The target is the bacterial large ribosomal subunit protein bL21.

Target sequence: MYAVVVTGGKQYRVSEGDVVYVEKLNAEVESTIELDNVLVVSKDNGELVVGKPVVEGAKVSAKVLAQGKEKKVIVFKYKRKKDYRKKQGHRQAYTKIQIEKINA

Starting nanobody, numbered sequentially along the chain: EVQLVESGGGLVQAGGSLRLSCVASGIDISNDPLAWYRQPPGNERDWVATIGKSFTSYADSVKGRFTVSRDNAKNTLYLQMNSLEPEDTATYYCWDTDYDIWGQGTLVTVSS

Modelled complex:
Amino acid sequence: MYAVVVTGGKQYRVSEGDVVYVEKLNAEVESTIELDNVLVVSKDNGELVVGKPVVEGAKVSAKVLAQGKEKKVIVFKYKRKKDYRKKQGHRQAYTKIQIEKINA
Amino acid sequence: EVQLVESGGGLVQAGGSLRLSCVASGIDISNDPLAWYRQPPGNERDWVATIGKSFTSYADSVKGRFTVSRDNAKNTLYLQMNSLEPEDTATYYCWDTDYDIWGQGTLVTVSS
């Protein structure tokens, strides 16, 4: 099962368990959020439900894992220097979430 | 070398229990959001459980039967699996969501 949701003006195709970086949401880390702007649900039985413009009653529950952090990188001591990449001094405004349930 | 290593898989009868371990080396996974996934034979990888700093969450199919935990002092993630069913047969993987690294997997086979 997957859903297509809109948040922060962008679309995301999500399945249960996915970890997604979305446009920043005003939510506490470790809180549960609901995304209710659901455009499409593809059910496990092959049924495709397309919204007009949204699928009424559909919701996606997610857990907030982090706010505004850069993604960690693995730095190996003996890698050549050109393989080491670290963005200097800039943070992207994002919310890291994990999809827990698609209710359709 | 940076790696996650799962262990504890094996053959077990339906209704039995197993405890999986995921030991990290080369990185510190303390308080990272960590997850267990499983890949049944011939199927896509499915989410099983997640542990954050102060929460746990579970896929509906395992809730009440599986328990995720960690020991930060040992840099280790655990999955206690109880009341195992044949449908739990899969290769189980651990994932550090912050570093985006996966273990090699450990095979669990549940016979009827």

All structures and binding outcomes here are computational predictions, and none comes from an assay.

## Design 1: G52R

With G52R in the nanobody's CDR2, predicted affinity is far lower. G52 only grazes target E30, and the arginine variant yields no reliable binding pose. Although arginine could pair with a glutamate, there may be no room for it where glycine sits.

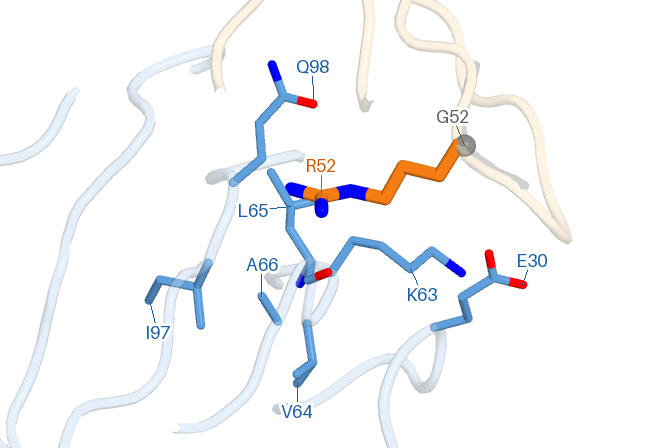
G52R is overlaid on the parent pose near target E30, K63 and L65, with the old side chain gray, the new one orange and target residues blue. Here and below, any dashes link polar atoms that lie close in one sampled model; the text goes by what most predictions agree on, which may be fewer bonds.

## Design 2: Y99N

The CDR3 mutation Y99N ranks much worse than the parent sequence. The tyrosine lies against target K72 and I74, whereas with asparagine the complex cannot be modelled with confidence. A small amide probably cannot replace the broad surface of the ring.

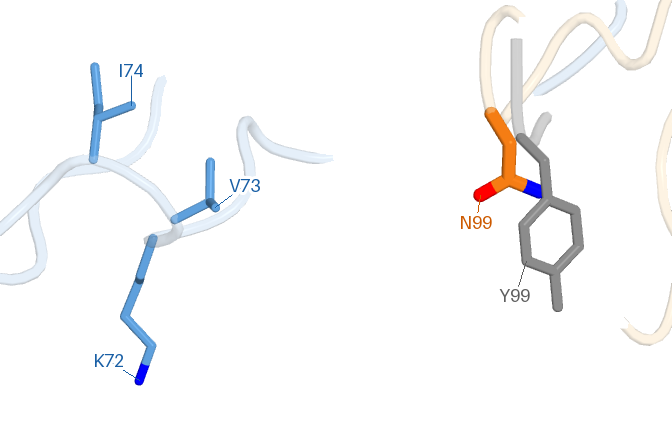
Y99N is shown with target K72, V73 and I74.

## Design 3: Y99R

Y99R, at the same position, is strongly disfavored by the calculation. Arginine restores length but would bring positive charge near target K72, and no dependable pose emerges. Both replacements remove the aromatic ring, suggesting that it matters in this parent sequence.

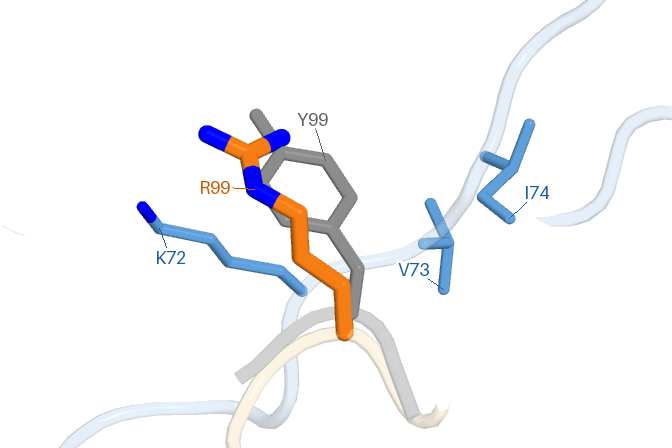
Y99R is overlaid on the parent pose beside target K72, V73 and I74.

## Design 4: D98Y

Predicted affinity falls sharply with D98Y in CDR3. The aspartate forms salt bridges with target K72 and K96, while the variant's placement is uncertain. Tyrosine is neutral and much bulkier, so it likely forfeits the charge pairing that suits these lysines.

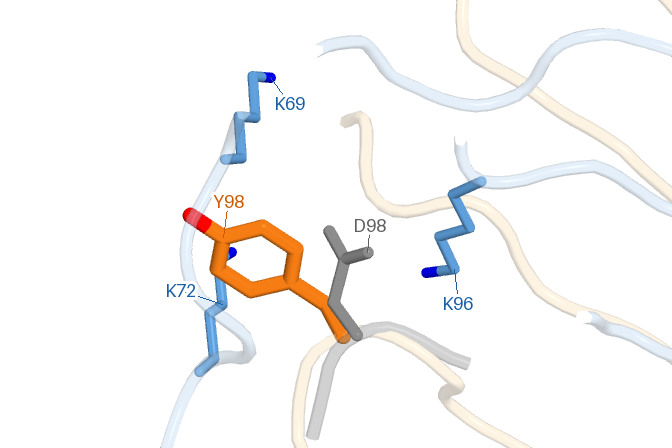
D98Y is overlaid on the parent pose among target K69, K72 and K96.

## Design 5: S57H

S57H, in CDR2, ranks far below the parent sequence. The serine hydroxyl hydrogen-bonds to target E100, and the histidine variant has no trustworthy pose. Histidine can also donate a hydrogen bond, but its ring may be too large to do so from here.

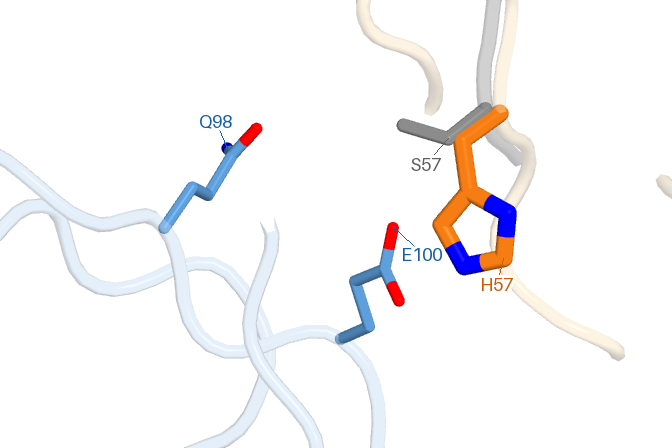
S57H is shown with target Q98 and E100.

## Design 6: S57G

Removing the same side chain with S57G gives a much lower predicted affinity. Glycine has no hydroxyl to offer target E100, and again the binding mode is unresolved. Bulk cannot explain this result, so the serine's hydrogen bond itself probably contributes.

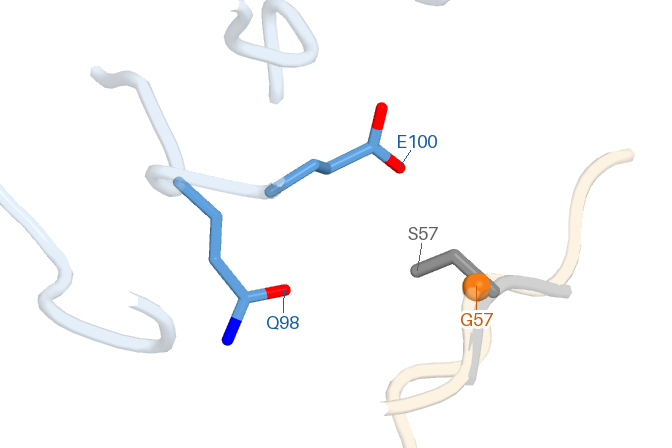
S57G is shown beside target Q98 and E100.

## Design 7: F55K

The calculation heavily disfavors F55K in CDR2. The phenylalanine rests against target E30, K63 and L65, and the lysine variant cannot be placed reliably. A flat, nonpolar ring plausibly covers the leucine and the carbon stems of its charged neighbors better than a flexible lysine, which K63 might also repel.

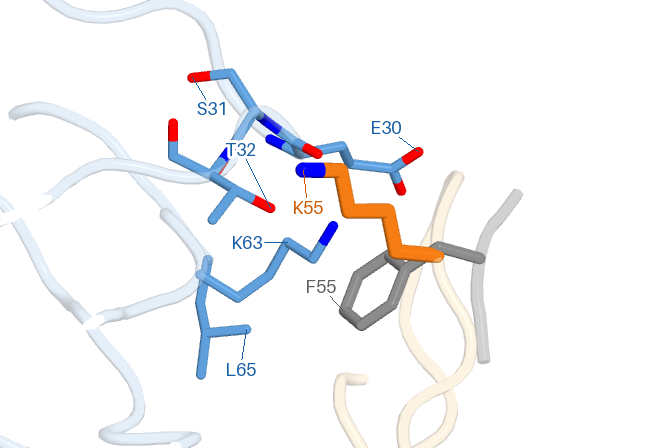
F55K is overlaid on the parent pose near target E30, K63 and L65.

## Design 8: T50M

T50M, also in CDR2, ranks much worse. The threonine both hydrogen-bonds to target Q98 and fits against it, while methionine leaves the pose in doubt. The longer side chain lacks a hydroxyl, the likely source of that polar pairing.

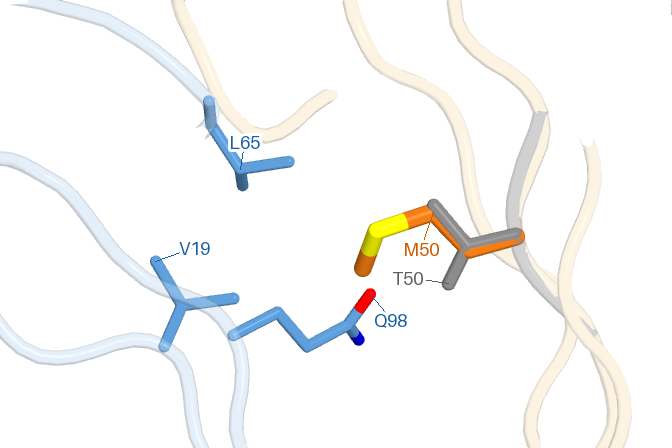
T50M is overlaid on the parent pose near target V19, L65 and Q98.

## Design 9: K53R

With K53R in CDR2, predicted affinity is higher. Lysine and arginine both make a backbone hydrogen bond with target E30, and elsewhere binder I101 loses its contact with target I74. These contacts do not explain the gain. Arginine's broader charged group may suit the acidic neighborhood, although no salt bridge is modelled. K53R is carried into the parent sequence.

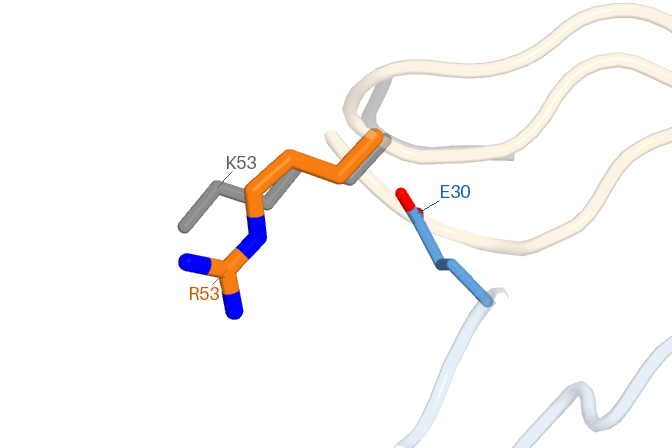
K53R is shown with target E30.

## Design 10: S54K

The neighboring mutation S54K ranks better than the updated parent sequence. The backbone hydrogen bond with target E30 remains, but the serine's additional hydrogen bond to it disappears, as does the contact between binder V2 and target I74. Since contacts are only lost, they cannot account for the improvement. Attraction between lysine and E30 at a distance is one possibility. The parent sequence now carries K53R and S54K.

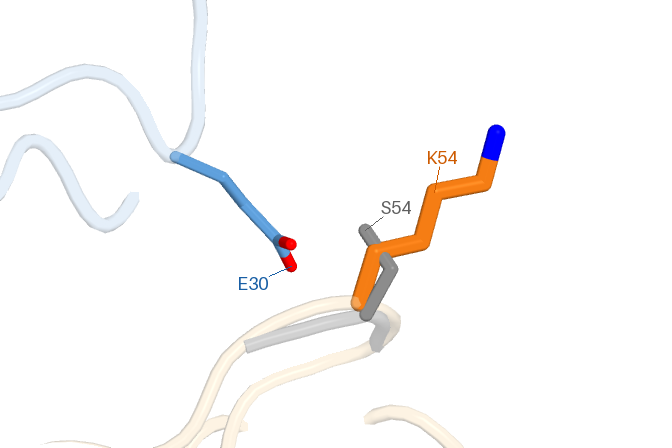
S54K is shown with target E30.

## Design 11: G52Y

G52Y is disfavored by a wide margin in the calculation. In place of glycine's glancing contact with target E30, tyrosine produces no credible pose. Charged arginine and aromatic tyrosine behave alike here, which points to limited space or to a backbone shape that needs glycine.

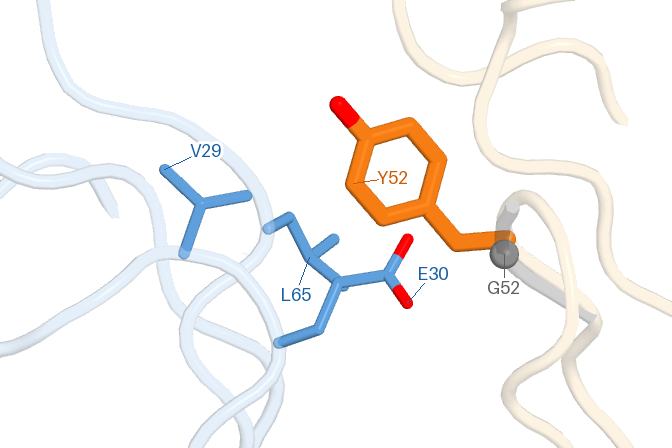
G52Y is overlaid on the parent pose near target V29, E30 and L65.

## Design 12: T97F

Predicted affinity is much lower for T97F in CDR3. Phenylalanine keeps the backbone hydrogen bond with target K96 but gives up the one made by threonine's side chain. Its ring reaches target V19, L65 and Q98, while binder F55 loses contact with L65. The new packing apparently fails to repay a lost polar bond and the disturbance of an existing hydrophobic contact.

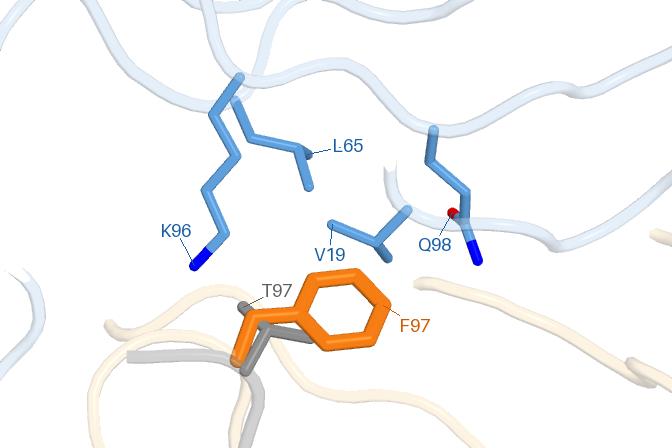
T97F is shown with target V19, L65, K96 and Q98, with the parent binder overlaid on the new pose.

## Design 13: S57Q

S57Q ranks far worse than the parent sequence. Glutamine lies along target K63 and E100 and hydrogen-bonds to target Q98, but the serine's bond to E100 is gone. Taken with histidine and glycine, this suggests that the position needs a short donor able to meet E100, and that other contacts are a poor substitute.

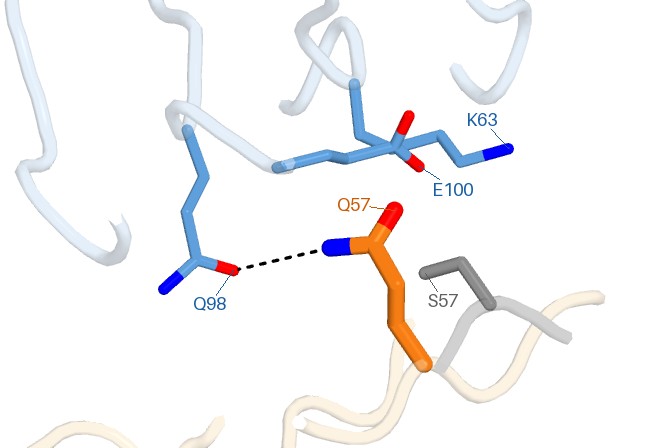
S57Q is shown with target K63, Q98 and E100.

## Design 14: K54R

K54R lowers predicted affinity. The backbone hydrogen bond with target E30 is unchanged. Elsewhere, binder V2 regains target I74, and binder D98 adds a salt bridge with target K69 and a backbone-to-backbone hydrogen bond with target K72. These gains leave the decline unexplained, and positive charge alone cannot be why lysine is preferred. The parent sequence keeps K54.

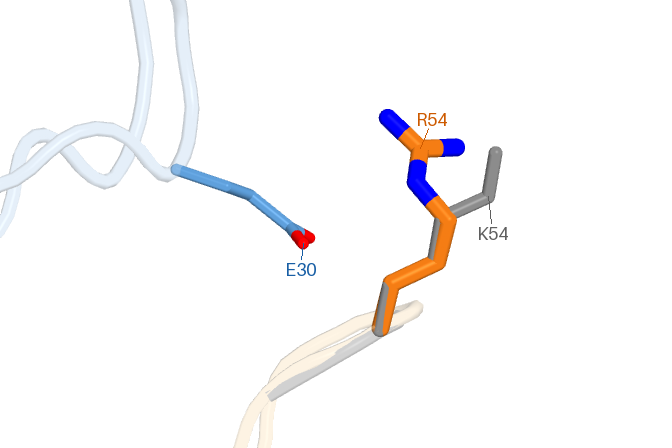
K54R is shown with target E30, with the parent binder overlaid on the new pose.

## Design 15: R53N

The calculation disfavors R53N. Asparagine preserves the backbone hydrogen bond with target E30, so the contacts give no reason for the drop. Arginine ranks above both lysine and asparagine here, perhaps through some combination of reach, shape and charge.

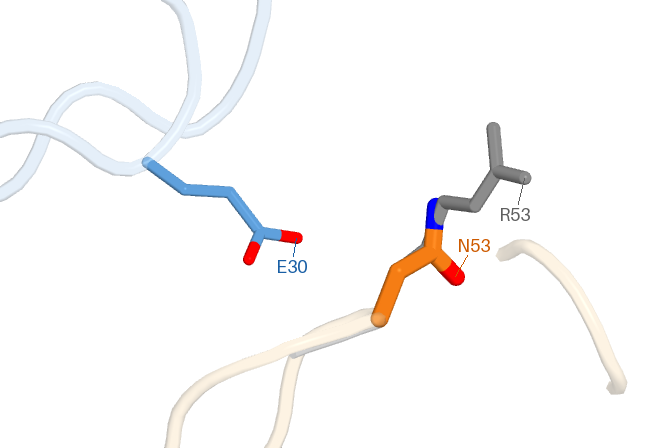
R53N is shown with target E30, with the parent binder overlaid on the new pose.

## Design 16: T50I

With T50I, predicted affinity drops steeply. Isoleucine touches target L65 and Q98 but cannot keep threonine's hydrogen bond to Q98. The binder's framework suffers too: Y37 loses a hydrogen bond it makes to Q98 in the parent sequence, and W47 loses contact with target E100. Isoleucine is branched like threonine and methionine is not, yet both rank poorly, implicating the missing hydroxyl or the extra bulk.

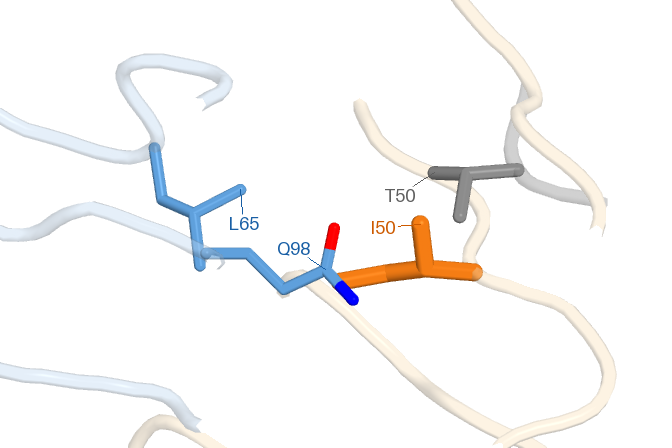
T50I is shown with target L65 and Q98.

## The resulting nanobody

The best design overall is design 10, which combines K53R and S54K. It ranks far better than the starting nanobody, and its interface is predicted with moderate confidence.

Final sequence: EVQLVESGGGLVQAGGSLRLSCVASGIDISNDPLAWYRQPPGNERDWVATIGRKFTSYADSVKGRFTVSRDNAKNTLYLQMNSLEPEDTATYYCWDTDYDIWGQGTLVTVSS

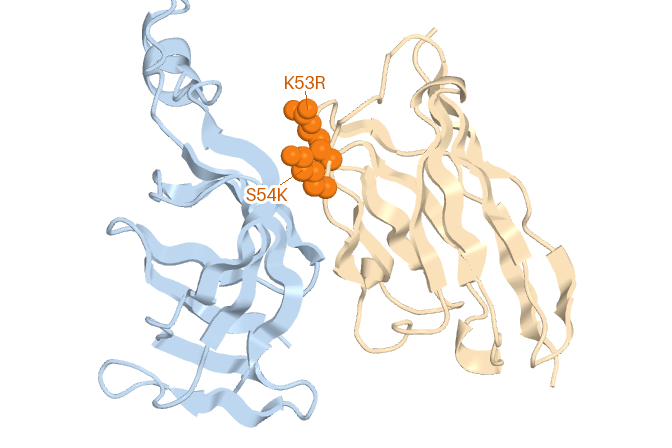
The whole final complex shows the target in pale blue and the binder in pale orange, with side chains that differ from the start as orange spheres.

## What the target wants from a binder

The predictions favor a binder that meets the target's strands with short polar side chains beside aromatic ones. The binder's T50, S57 and T97 hydrogen-bond to target Q98, E100 and K96, respectively, and each appears to need its small hydroxyl side chain. Binder F55 supplies a ring over target E30, K63 and L65, and binder D98 supplies a negative charge for target K96. Near target E30, the preferred CDR2 residues are glycine at 52, arginine at 53 and lysine at 54.

Other modelled contacts were never tested by mutation. Binder P33 and W95 cover target L65 and V19, binder W47 lies against target G17, Q98 and E100, binder Y37 hydrogen-bonds to the target's G17 backbone and Q98, and binder D60 pairs with target K101. Tyrosine is the safest choice at binder position 99, although its starting contacts with target K72 and I74 are absent from the final model.

The calculations argue against large side chains at binder position 52, against replacing the ring at 55 or the acid at 98, and against trading the short hydrogen bonds at 50, 57 and 97 for more packing. On this target, added contacts do not by themselves mean higher predicted affinity.